# Fitting a nanobody to the helices of an ATP-cone domain

How does a binder cover a greasy patch that is ringed with charges? Burying nonpolar side chains can pay well, but burying a charge without a partner is costly. That was the problem on this mostly helical face of an ATP-cone domain-containing protein from a Candidatus Parcubacteria bacterium. All structures here were modelled, so every effect on binding is a prediction, not a measurement.

The target: MITVIKKGGEVEAFNLNKIKKSLVSVIERTDLSQEKKNEIVEKITKKILKFAKRRKEIFTSEIEALILMELEKECSQAMKIWREYRLAKVENP

The starting nanobody, and first lead: QVQLQESGGGLVQAGGSLRLSCAASGNTSDFSGVGWYRQAPGKEREFVAAILRLGTALYADSVKGRFTISRDNAKNTVYLQMNSLKPEDTAVYYCASGIDEYWGQGTQVTVSS

Predicted starting complex, target first:
Amino acid sequence: MITVIKKGGEVEAFNLNKIKKSLVSVIERTDLSQEKKNEIVEKITKKILKFAKRRKEIFTSEIEALILMELEKECSQAMKIWREYRLAKVENP
Amino acid sequence: QVQLQESGGGLVQAGGSLRLSCAASGNTSDFSGVGWYRQAPGKEREFVAAILRLGTALYADSVKGRFTISRDNAKNTVYLQMNSLKPEDTAVYYCASGIDEYWGQGTQVTVSS
């Protein structure tokens, strides 16, 4: 079982679908074609899963760093939107 | 491919400071986001900090407020300034390009009590 360590030390199970939903939310707000949006979401989701399979514990800051680095490579617009999105989501169950 | 070399490790007393360097060579066009990790004997590799190409920094909770990551793009080098060191910071420190993709050889940090 892969676990995620949140800020403050709280622990939850790794949930790829939760992460993917956040990615889709951000990517849909870009000016990219739908084909490119789908490609980027799938590429990053696959990379996150590959990373997570090598781990037993992952910090949320680690997942965020991976997402931001990949978004920076693929679409700088998406990286900016992600930061705005996360700042607006102070409490997101 | 990018080649990474860590340096700056050593033996230091608790409460002391060290500055680690991660120098990139080779195909530095791939040298964008950089992560620092550490691994103590018998433990899994632990994320420490990351810095994006444009300077955004992220930290693990265990080092926040004590460690500072920075970069000098002209030198293709990323630094990890480690202050207020504790014995539990003892580990081999690795830099990686693109979070867990391309790894350096590591530099030993030992913090004595």

Numbering runs sequentially along each chain, not by an antibody scheme. The target's F51, A65, L66, L68 and M69 formed the patch, with charges such as R54, E62, E70 and E72 around it. The binder approached with CDR2, CDR3 and part of its framework.

## 1. L52Y

We began in CDR2, where the binder's L52 rested against target L68 and M69. The predicted verdict on L52Y was a badly impaired binder. The variant had no reliable placement on the target. Tyrosine's ring and hydroxyl may together have been hard to fit among nonpolar neighbours.

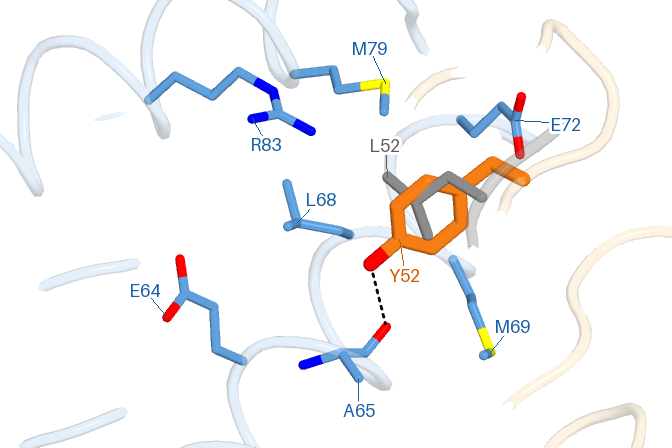
L52Y near target L68 and M69, with the old side chain gray, the new one orange and target residues blue. The close-ups each come from a single predicted structure, whose polar contacts are dashed; the text follows the consensus of the predictions, so the two can differ.

## 2. I51L

Next door, the binder's I51 only grazed target M69. For predicted binding, I51L was detrimental. No convincing complex emerged. The contacts did not explain this, though isoleucine's branching may have helped support CDR2.

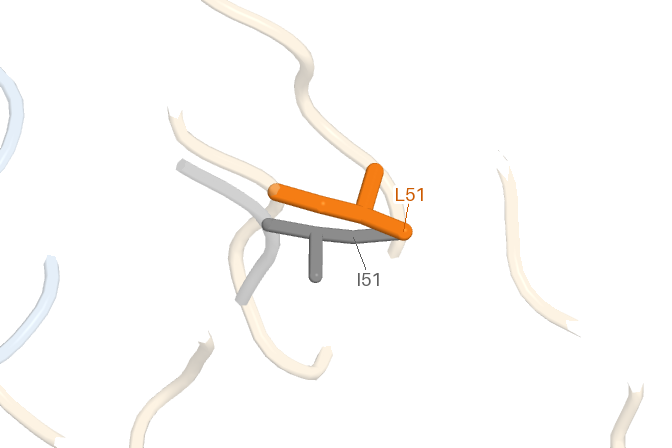
I51L, with no target residue near enough to draw.

## 3. G33W

In CDR1, the binder's G33 also just brushed target M69. Put simply, G33W was predicted to leave the binder sticking about as before. The tryptophan reached target A65, but binder R53 lost its backbone hydrogen bond to target E72. Gains and losses perhaps cancelled, and glycine stayed.

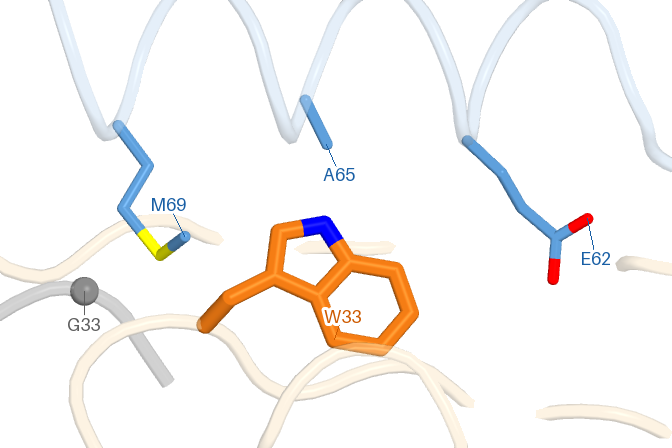
G33W near target E62, A65 and M69.

## 4. R53G

That bond from the binder's R53 to target E72 used the CDR2 backbone. For R53G, the computed verdict was an impaired binder, with no dependable pose. Glycine can make the same backbone bond, but its flexibility may have loosened the loop that presented it.

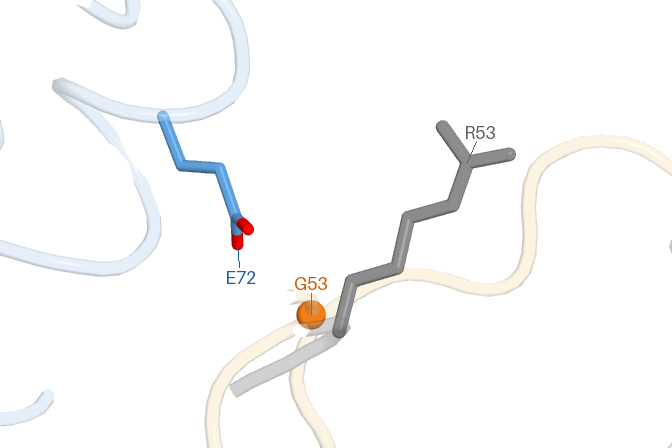
R53G beside target E72.

## 5. D100I

In CDR3, the binder's D100 lay against target F51 and formed a salt bridge with target R54. For modelled binding, D100I was detrimental. Its position on the target became uncertain. Isoleucine could not pair with arginine, and perhaps offered too little in exchange.

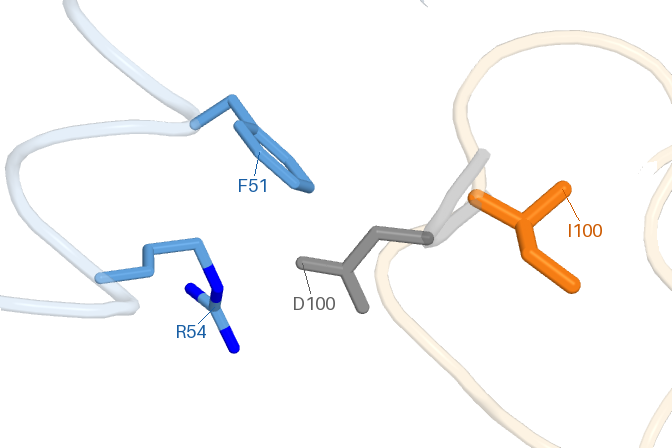
D100I near target F51 and R54.

## 6. D100F

The same aspartate, with its contacts to target F51 and R54, next became phenylalanine. In the prediction, D100F left the binder holding on about as tightly. The ring met target F51 and M69, while binder E101 took over the salt bridge to target R54. That compensation may have separated it from isoleucine. The lead was unchanged.

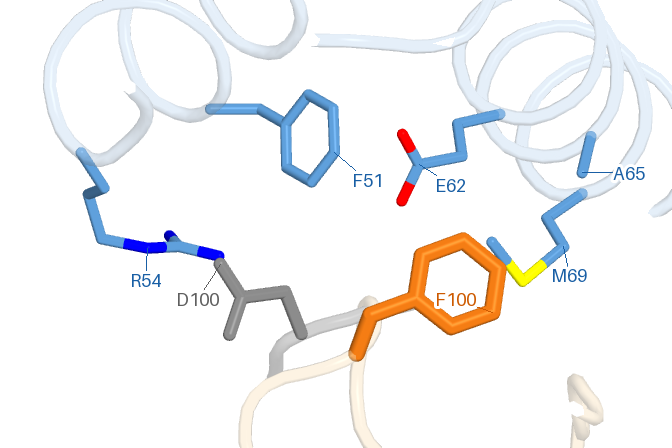
D100F near target F51, R54 and M69.

## 7. L52F and I99L

Now two swaps came together. The binder's L52 touched target L68 and M69, and its I99, in CDR3, touched target F51, A65, L66 and M69. The predicted verdict was an equivalent binder, and neither swap was kept.

Binder F52 added target A65 and M79, while binder L99 retained only A65 and L66, so one may have offset the other. A ring could fit at 52, at least in this pairing, which cast suspicion on the earlier tyrosine's hydroxyl.

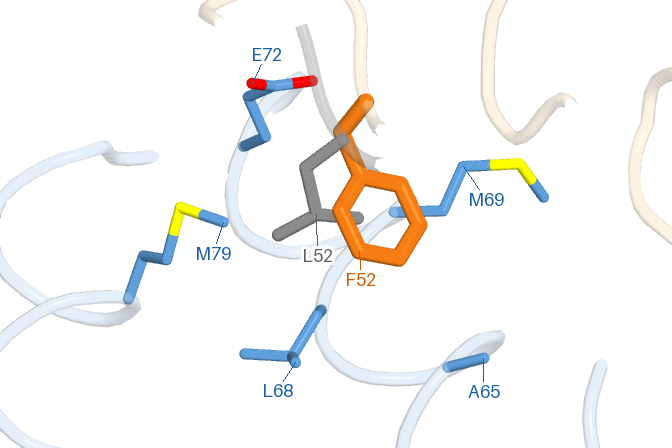
L52F near target A65, L68, M69 and M79.

## 8. L54D

The binder's L54, in CDR2, hydrogen-bonded to target E72 through its backbone. For predicted binding, L54D was beneficial, and this variant became the current lead.

Aspartate kept that bond and added a salt bridge to target R83, apparently outweighing repulsion from nearby E72. Elsewhere, binder L52 reached target M79 and binder I99 reached target K47. A side chain with little to do had found a partner.

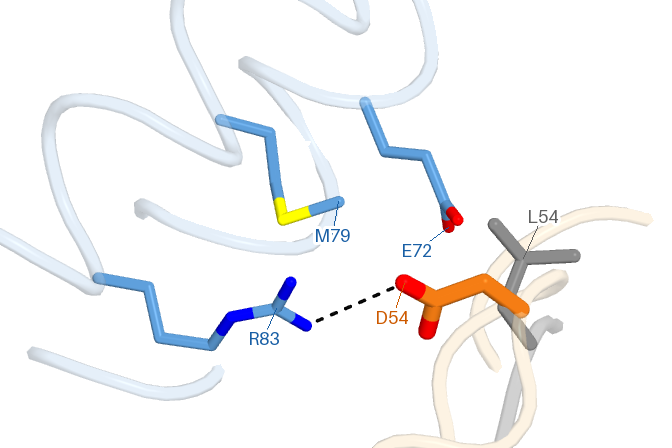
L54D near target E72, M79 and R83.

## 9. S32E and G35F

In CDR1, the binder's S32 skimmed target K73 and its G35 skimmed target M69. Put simply, S32E with G35F was expected to stick much as the current lead did, so neither was adopted.

The glutamate leaned on target K73 without a salt bridge, and the phenylalanine covered target A65, L66 and M69. However, binder F47 lost target A65 and binder L52 lost target M79. Contact seemed to have been redistributed for no net benefit.

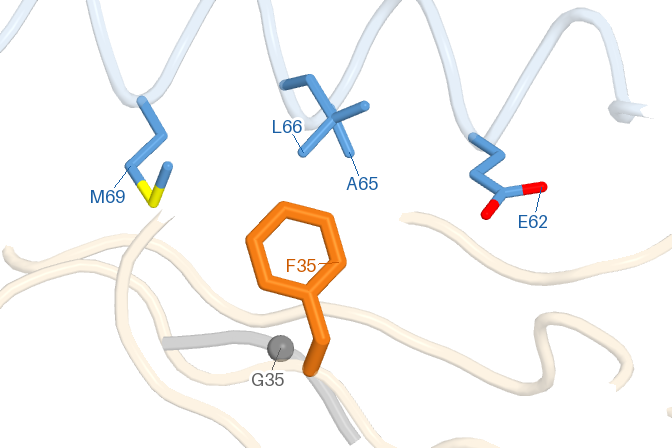
G35F near target A65, L66 and M69.

## 10. G33L and I99S

In the current lead, binder G33 lightly touched target M69 and E72. Binder I99 nestled against target K47, F51, L66 and E70, with a backbone bond to E70. The computed verdict on the pair was a severely impaired binder, lacking a credible pose. Serine probably left much of isoleucine's nonpolar seat empty, though the leucine may have shared the blame.

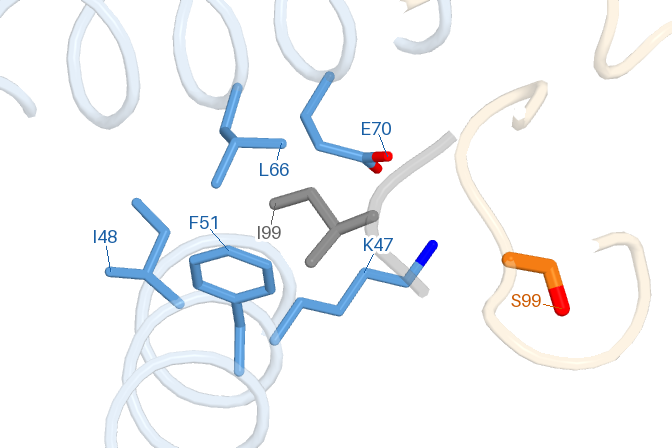
I99S overlaid on the earlier pose, near target K47, F51, L66 and E70.

## 11. G98H and E101W

In CDR3, the binder's G98 grazed target E70, and its E101 had no consistent partner. For predicted binding, G98H with E101W was strongly detrimental. The model could not place the variant with confidence. Either ring might have crowded this short loop, or the loop might have needed glycine's freedom.

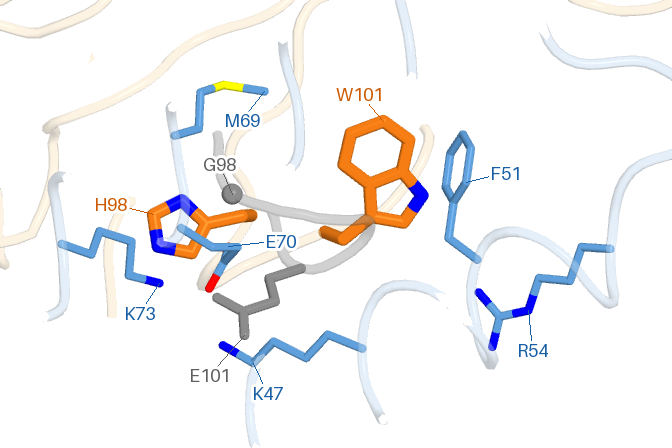
E101W and G98H overlaid on the earlier pose, near target K47, F51, R54 and E70.

## 12. G33P

We returned to the binder's G33, still only brushing target M69 and E72. Put simply, G33P was predicted to make the binder stick far more tightly, and it became the current lead.

Proline settled against target M69, E72 and K73. The interface shifted too: framework Y37 of the binder gained target F51 and L66, while binder D54 lost its backbone bond to target E72. Since tryptophan had brought no gain, bulk alone was an unlikely explanation. Proline's compact ring probably fitted closely while stiffening CDR1.

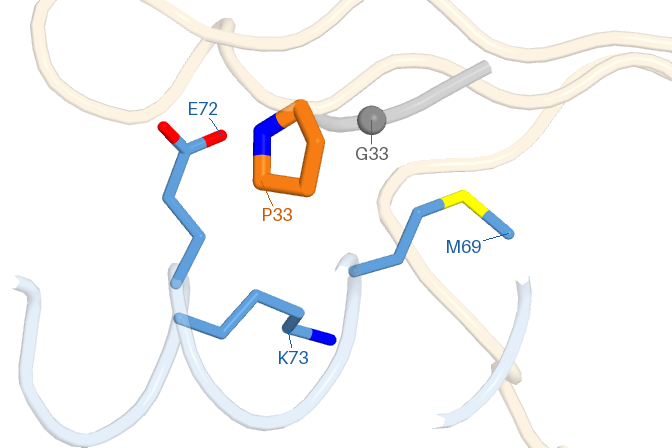
G33P beside target M69, E72 and K73.

## 13. T56E and D100Q

The binder's T56, in CDR2, lay against target R83 and hydrogen-bonded to it, while binder D100 now had no steady contact. The predicted verdict on these swaps was a much impaired binder, with no trustworthy pose. Glutamate might have seemed a natural partner for arginine, but its length and its charge beside binder D54 could have upset the arrangement. The glutamine's share was unknown.

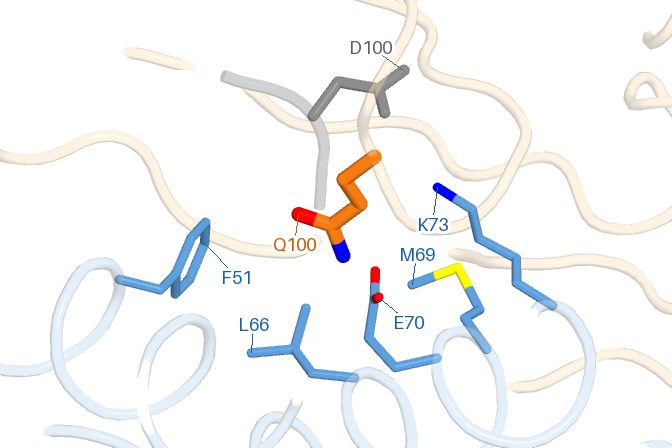
D100Q overlaid on the earlier pose, near target F51, L66 and M69.

## 14. P33L and L58N

Binder P33 contacted target M69, E72 and K73, and binder L58, in CDR2, covered target A65 and L68. For modelled binding, P33L with L58N was highly detrimental.

The nanobody docked differently, with its L33 on target A65 and M69 and its N58 finding no lasting partner. Losing proline's rigidity, or putting an amide against a nonpolar surface, could each have contributed.

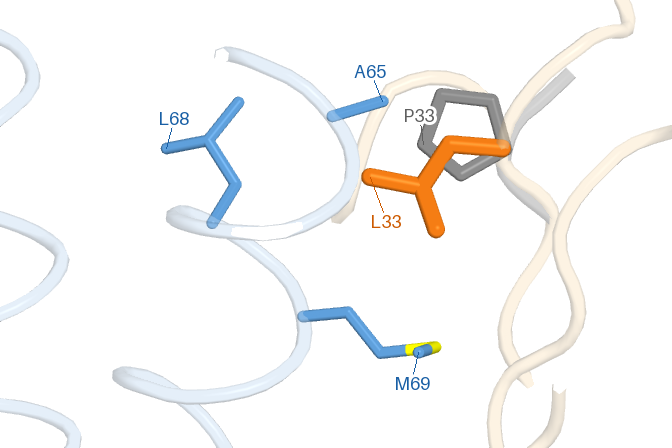
P33L near target A65, L68 and M69, with the old binder laid onto the new pose.

## 15. L58K and E101R

Here the binder's L58 again started on target A65 and L68, and its E101 just reached target K50. Put simply, L58K with E101R was predicted to stick far less tightly.

The pose changed: binder K58 met target F59 and hydrogen-bonded to target S61, while binder R101 landed on target V11. Lysine probably suited the greasy patch poorly, and arginine may have been repelled by target K50.

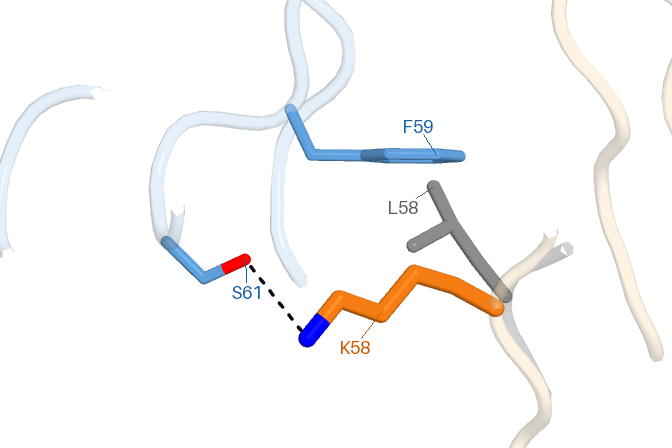
L58K near target F59 and S61, with the old binder laid onto the new pose.

## 16. P33L and T56R

These swaps replaced the binder's proline against target M69, E72 and K73, and its threonine bonded to target R83. The computed verdict was a greatly impaired binder, and no clear pose was found. Arginine would have faced another arginine. Leucine at 33 had also fared badly each time, though it was never tested alone.

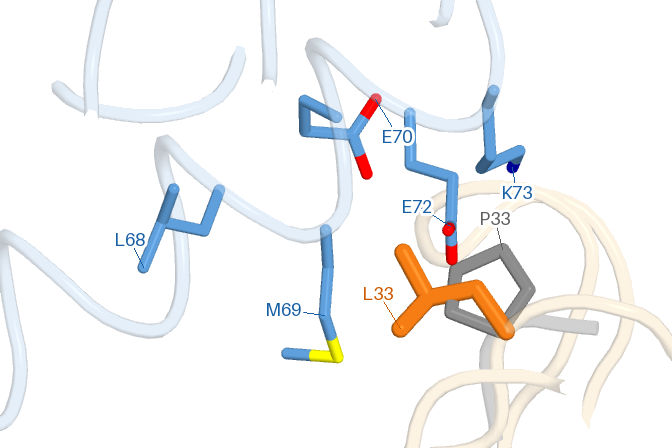
P33L overlaid on the earlier pose, near target M69, E72 and K73.

## 17. L52P

The binder's L52 now sat against target M69, E72 and M79. For predicted binding, L52P was sharply detrimental. The complex was left poorly defined. Proline lacks leucine's reach and a backbone NH, so it may have both shed contact and distorted CDR2.

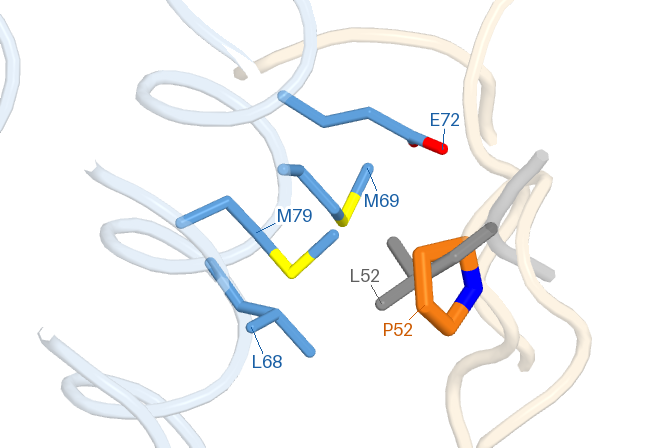
L52P near target M69, E72 and M79.

## 18. S97K and E101D

In CDR3, the binder's S97 made a backbone hydrogen bond to target K73, and its E101 only just touched target K50. Put simply, S97K with E101D was predicted to stick more tightly, and both swaps were kept.

Binder K97 preserved the bond and lay along target K73, presumably using its hydrocarbon stem. The shorter D101 formed a salt bridge with target K50, and binder I99 gained a backbone bond to target K73. The credit could not be divided between the swaps.

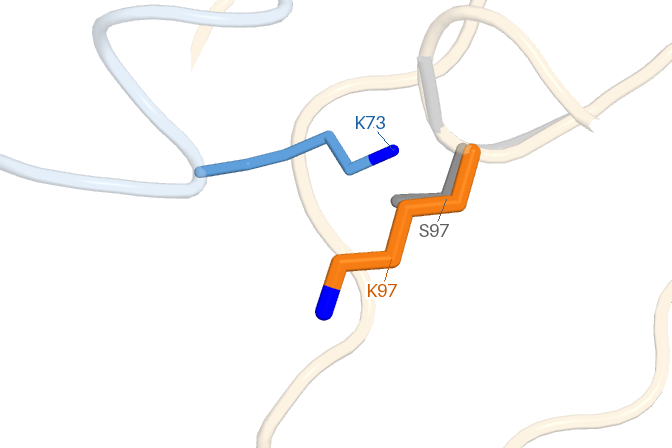
S97K beside target K73.

## What this target wants

The best design carried G33P, L54D, S97K and E101D. It was predicted to bind far better than the start, with a confidently modelled interface.

Its sequence: QVQLQESGGGLVQAGGSLRLSCAASGNTSDFSPVGWYRQAPGKEREFVAAILRDGTALYADSVKGRFTISRDNAKNTVYLQMNSLKPEDTAVYYCAKGIDDYWGQGTQVTVSS

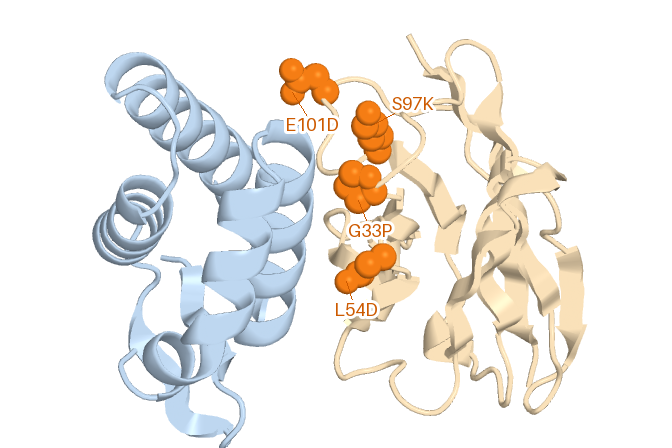
The final complex, with the target pale blue, the binder pale orange and the side chains changed from the start as orange spheres.

The predictions favored nonpolar cover for the target's central patch: binder L52 on M69, L58 on A65 and L68, and I99 on L66, supported by framework Y37 and F47. At binder position 33 they favored compact, rigid proline, the largest single gain.

Around the rim, they favored short polar partners for the target's basic residues: binder D54 and T56 at R83, and D101 at K50, although D101 arrived together with K97. Backbone bonds from binder R53, K97 and I99 tied the loops to target E70, E72 and K73.

They discouraged tyrosine or proline at binder position 52, glycine at 53, leucine at 51 and isoleucine at 100. On the weaker evidence of paired swaps, they also discouraged polar side chains at 58 and 99, long charged ones at 56, leucine at 33 and bulky ones at 98 and 101. Extra aromatic bulk at best broke even, while close fit and well-matched charges went with better predicted binding.